# Nanobody substitutions against an Arcobacter SnoaL-like domain-containing protein

The target was a SnoaL-like domain-containing protein from Arcobacter, possibly a single domain of it.

Target sequence: MNFKQHAQNYALFFENLNRDLDINDYRIIFSEDIYFEDPFQKINDLSSLIKIFNHMYETLEEPSFNVTEIITKENISYLRWIFKYKTSKISKEYELFMGVSRVEFSSKGKVVSHIDYWDSGVNIYEKVPVLKYIIKYIKNKLKA

Starting nanobody, numbered sequentially along the chain: EVQLVESGGGLVQAGGSLRLSCVASGITVELQILAWYRQPPGNERDWVATIFGELAYYADSVKGRFTVSRDNAKNTLYLQMNSLEPEDTATYYCWDSFVRIWGQGTLVTVSS

Every structure and outcome here reflects a computer model's view of the interface, and none was measured in a laboratory.

Mutant 1. The starting nanobody, the first parent, received Ile33→Phe in CDR1 and Ser97→Ile in CDR3. Ile33 had rested against target Phe13 and Asp25, while Ser97 hydrogen-bonded to target Asp25 and, through the backbone, to Asn18. This sequence was predicted to bind far more loosely, and the parent was kept. The model could not place it with confidence. Crowding by the ring or loss of the serine hydroxyl beside Asp25 could have been responsible.

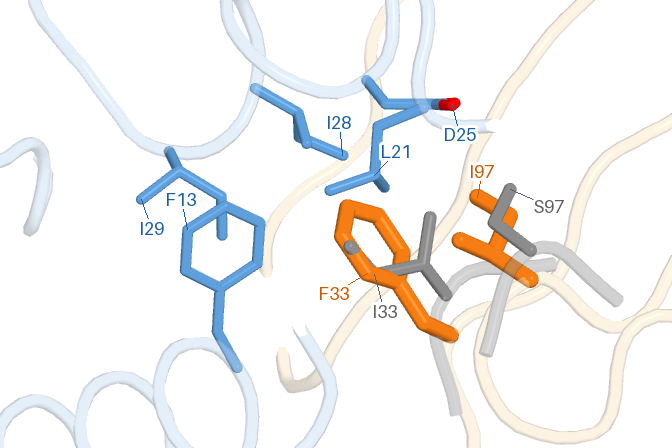
Ile33→Phe and Ser97→Ile near target Phe13, Leu21 and Asp25, with old side chains gray, new ones orange and target residues blue. Throughout, dashed lines are the polar contacts of just the one model drawn; only those that persist from model to model count as bonds in the text.

Mutant 2. Ser97→Lys alone replaced the small hydrogen-bonding partner of target Asp25 with a long, positively charged side chain. It appeared highly detrimental to predicted binding and was dropped. No reliable complex emerged, so the contacts offered no explanation for why a positive charge near target Asp22 and Asp25 fared badly in this parent.

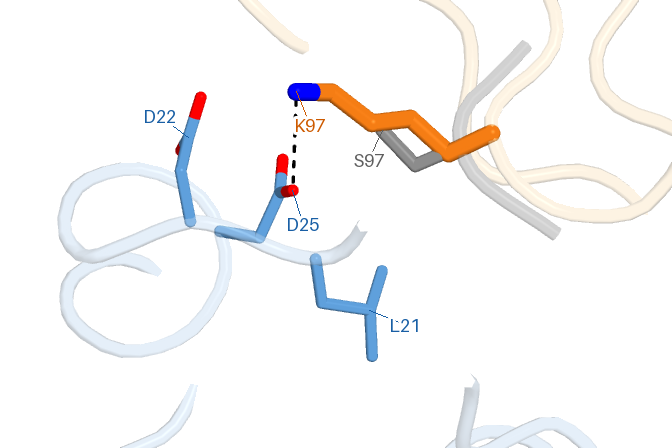
Ser97→Lys beside target Leu21, Asp22 and Asp25.

Mutant 3. Ser97→Asn was paired with Phe98→Tyr, also in CDR3. Next to the serine's hydrogen bonds, Phe98 had packed against target Leu12, Phe13 and Asn16. The mutant's complex was predicted to form far less readily, and the parent stayed. Its binding geometry was uncertain. The tyrosine hydroxyl may have suited the largely nonpolar patch poorly, but its effect could not be separated from the asparagine's.

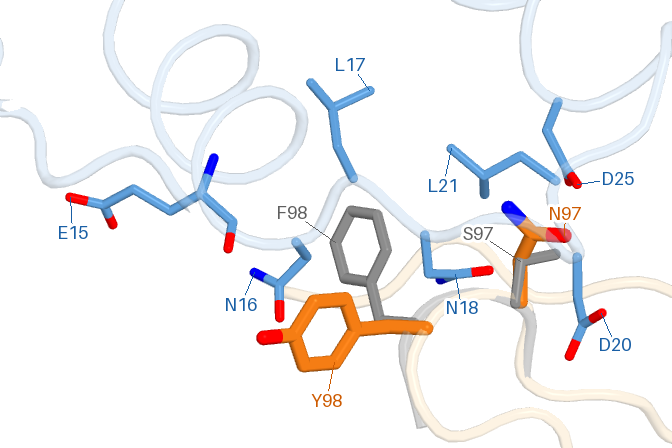
Phe98→Tyr and Ser97→Asn, overlaid on the parent's pose, near target Asn16, Asn18 and Asp25.

Mutant 4. Ile51→Thr in CDR2 accompanied Ser97→Thr. Ile51 had only grazed target Ile28, whereas Ser97 bonded to Asn18 and Asp25. The sequence containing both was predicted to bind much more loosely and was discarded. There was no dependable pose to inspect. Threonine retains a hydroxyl, so its branching at position 97, or weaker support for CDR2 at position 51, may have mattered.

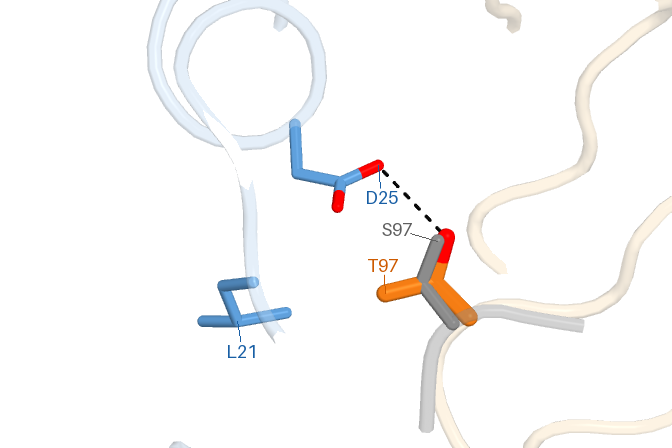
Ser97→Thr beside target Leu21 and Asp25.

Mutant 5. Leu55→Phe enlarged a CDR2 residue that had leaned on target Ile28. It appeared essentially inconsequential for predicted binding, and the parent was retained. The ring still touched Ile28 and also reached target His6, Lys108, Gly109 and Lys110. This mostly polar surface probably offered little reward for extra hydrophobic bulk.

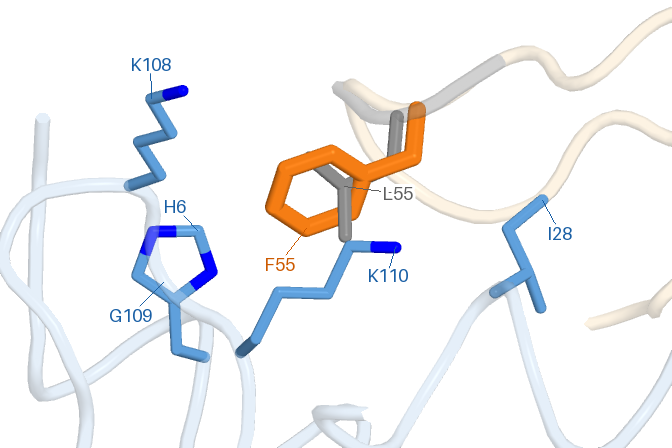
Leu55→Phe among target His6, Ile28, Lys108, Gly109 and Lys110.

Mutant 6. Phe98→Leu removed the CDR3 ring that lay against target Leu12, Phe13 and Asn16. With this substitution the complex was expected to form far less readily, so it was not adopted. The model settled on no trustworthy arrangement. Since leucine is also hydrophobic, the site seemed to need the size or flat shape of phenylalanine.

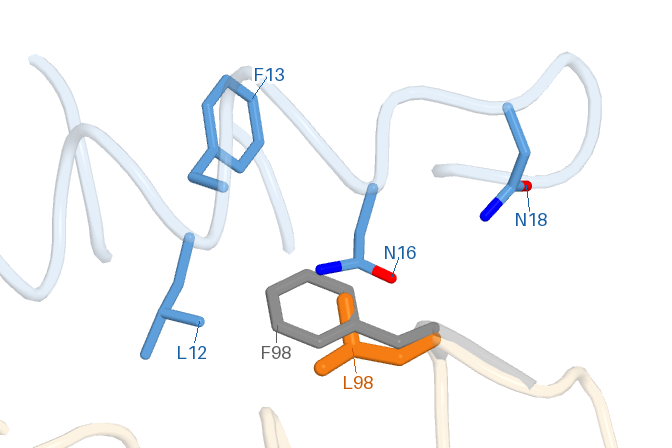
Phe98→Leu, overlaid on the parent's pose, near target Leu12, Phe13 and Asn16.

Mutant 7. Ile33→Leu moved the branch point of the CDR1 side chain that touched target Phe13 and Asp25. This sequence was predicted to bind more tightly and became the parent. Leu33 kept the same partners, but CDR2 gained contacts: Phe52 with target Phe13, Glu54 with Met1, and Tyr57 with Ile28. Leucine's shape may have let the neighboring loop settle closer.

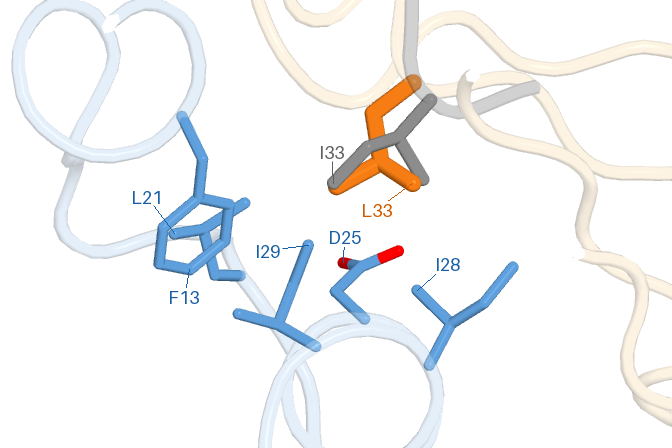
Ile33→Leu near target Phe13, Asp25, Ile28 and Ile29.

Mutant 8. Phe52→Gln in CDR2 came with Arg100→His in CDR3. Phe52 had packed against target Asn9, Leu12, Phe13, Ile28 and Ile29, and Arg100 had lain along target Asn18 and Asp20, forming a salt bridge with the latter. The pair appeared severely detrimental to predicted binding and was dropped. No convincing complex was modelled. Losing either the hydrophobic ring or the charge pair could plausibly have caused this.

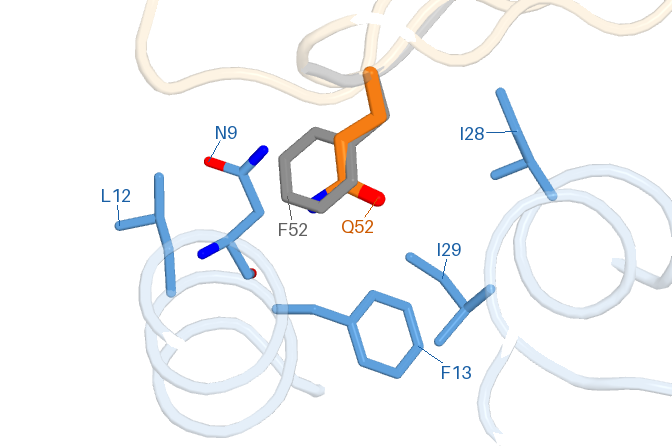
Phe52→Gln, overlaid on the parent's pose, near target Asn9, Phe13, Ile28 and Ile29.

Mutant 9. Phe52→Leu put a smaller hydrophobic residue into the same patch between two target helices. The complex was predicted to form less readily, and the parent stood. Leu52 reached target Asn9 and Ile29 but not Leu12, Phe13 or Ile28, and binder Glu54 lost Met1. The full ring was probably needed to span the patch.

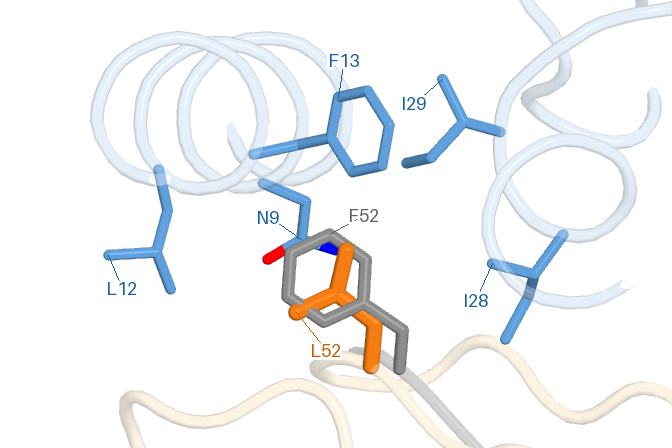
Phe52→Leu among target Asn9, Leu12, Phe13, Ile28 and Ile29.

Mutant 10. Tyr57→Asp in CDR2 was combined with Ser97→Lys. Tyr57 had packed against target Arg27 and Ile28, and Ser97 still bonded to Asn18 and Asp25. The sequence containing both was predicted to bind more tightly and became the parent. Asp57 formed a salt bridge with Arg27, although Phe52 lost Ile28. Lys97 kept the backbone bond to Asn18, hydrogen-bonded to the Asp20 backbone, packed against Leu21 and Asp25, and made salt bridges with Asp22 and Asp25. Matching charges at both sites likely helped. Given mutant 2, the lysine apparently depended on Leu33, Asp57 or both.

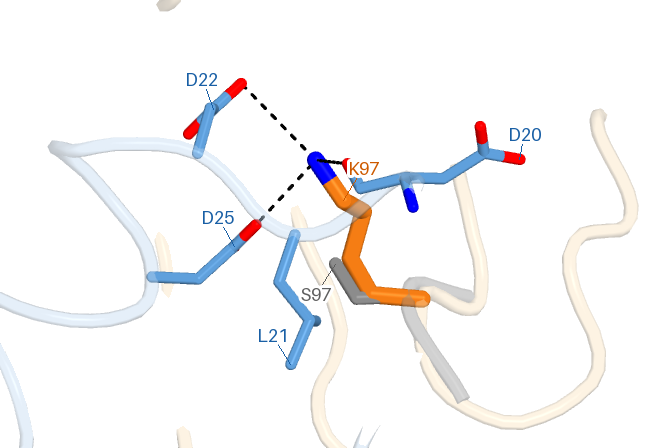
Ser97→Lys among target Asp20, Leu21, Asp22 and Asp25.

Mutant 11. Leu55→Asp and Lys97→Ile replaced a contact with target Ile28 and the lysine that engaged the acidic stretch from Asp20 to Asp25. Together they appeared strongly detrimental to predicted binding, and neither was kept. The nanobody's placement became uncertain. Isoleucine cannot form salt bridges, a likely cost, though the new charge beside Ile28 may also have contributed.

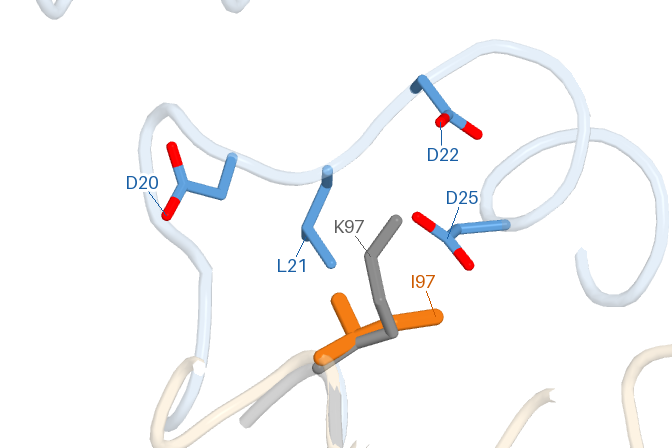
Lys97→Ile, overlaid on the parent's pose, near target Asp20, Leu21, Asp22 and Asp25.

Mutant 12. Thr50→Arg changed a CDR2 residue touching target Ile28, and Lys97→His changed the partner of target Asp22 and Asp25. The complex was expected to form far less readily, leaving the parent in place. No credible pose resulted. Histidine is shorter than lysine and mostly uncharged, while arginine may have been too bulky at position 50; either could explain the result.

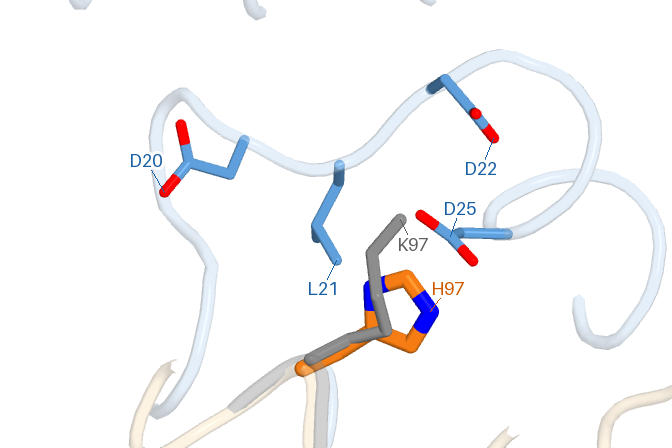
Lys97→His beside target Asp20, Leu21, Asp22 and Asp25.

Mutant 13. Glu54→Asp and Asp57→Val altered CDR2 residues that had, respectively, touched target Met1 and paired with target Arg27. This sequence was predicted to bind more loosely and was set aside. Asp54 merely brushed target His6. Val57 and Phe52 picked up Ile28, but Thr50 lost it, and Lys97 lost its bond to the Asp20 backbone. The new packing apparently did not offset the missing salt bridge and other losses.

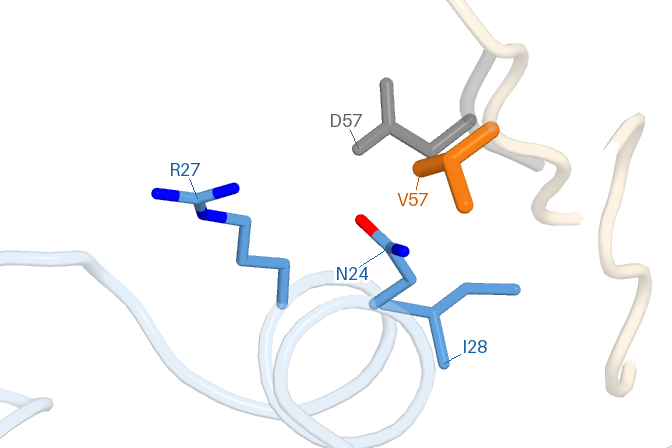
Asp57→Val near target Asn24, Arg27 and Ile28.

Mutant 14. Leu55→Gly removed a side chain resting on target Ile28, and Val99→Thr changed a CDR3 residue with no consistent target contact. The pair appeared beneficial to predicted binding and was carried forward. Gly55 scarcely met Ile28, Thr99 made no lasting contact, and Lys97 gained packing against target Asp20. These contacts explained little. Glycine may have eased the CDR2 turn, or threonine may have better suited an exposed position.

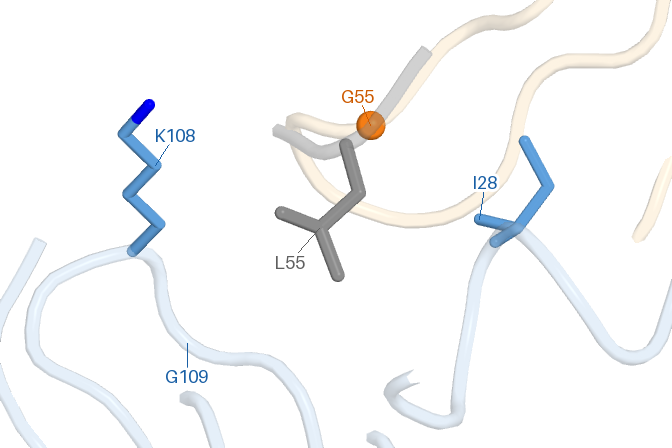
Leu55→Gly near target Ile28, Lys108 and Gly109.

Mutant 15. Leu33→Arg and Glu54→Arg placed positive charges where the binder had touched target Phe13 and Asp25, and target Met1, respectively. The complex was predicted to form far less readily, and the parent was kept. The model found no secure docking arrangement. Arginine may have been too long and polar beside Phe13 despite the nearby aspartate, but the charge reversal at position 54 was not tested separately.

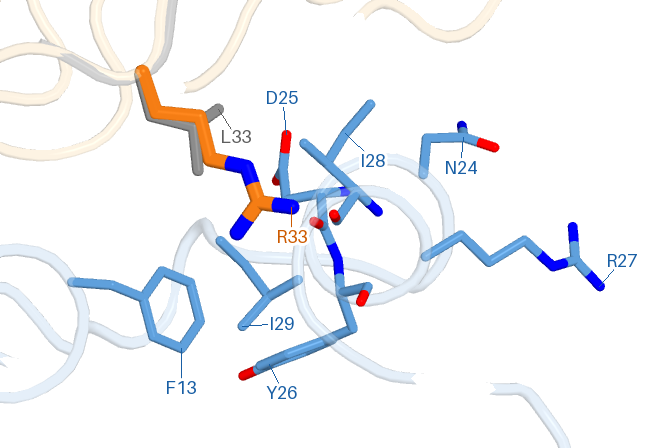
Leu33→Arg, overlaid on the parent's pose, near target Phe13, Asp25 and Ile28.

The best design was mutant 14, carrying Ile33→Leu, Leu55→Gly, Tyr57→Asp, Ser97→Lys and Val99→Thr. It had a confidently modelled interface and was predicted to bind far better than the starting nanobody.

Final sequence: EVQLVESGGGLVQAGGSLRLSCVASGITVELQLLAWYRQPPGNERDWVATIFGEGADYADSVKGRFTVSRDNAKNTLYLQMNSLEPEDTATYYCWDKFTRIWGQGTLVTVSS

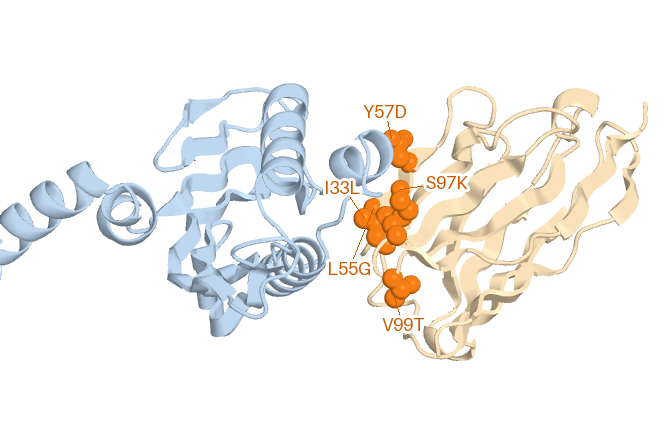
The final complex, with the target pale blue, the binder pale orange and side chains that differ from the start as orange spheres.

Against this target, the predictions favored hydrophobic cover for the helical patch around Leu12, Phe13 and Ile29, supplied by binder Phe52, Phe98 and Leu33. They also favored positive charge facing the acidic stretch: binder Lys97 toward target Asp22 and Asp25, and Arg100 toward Asp20. Lys97 succeeded only alongside Leu33 and Asp57. Aspartate at position 57 suited target Arg27 when introduced, although that salt bridge was not among the final model's main contacts. Position 55 needed no bulk.

Binder Leu31, Tyr37, Trp47 and Trp95 also contacted the target but were never varied. The predictions argued most clearly against shrinking either phenylalanine to leucine. With less certainty, because the substitutions came in pairs, they disfavored phenylalanine or arginine at position 33, replacing Lys97 or Arg100, and putting a large charged residue at position 50.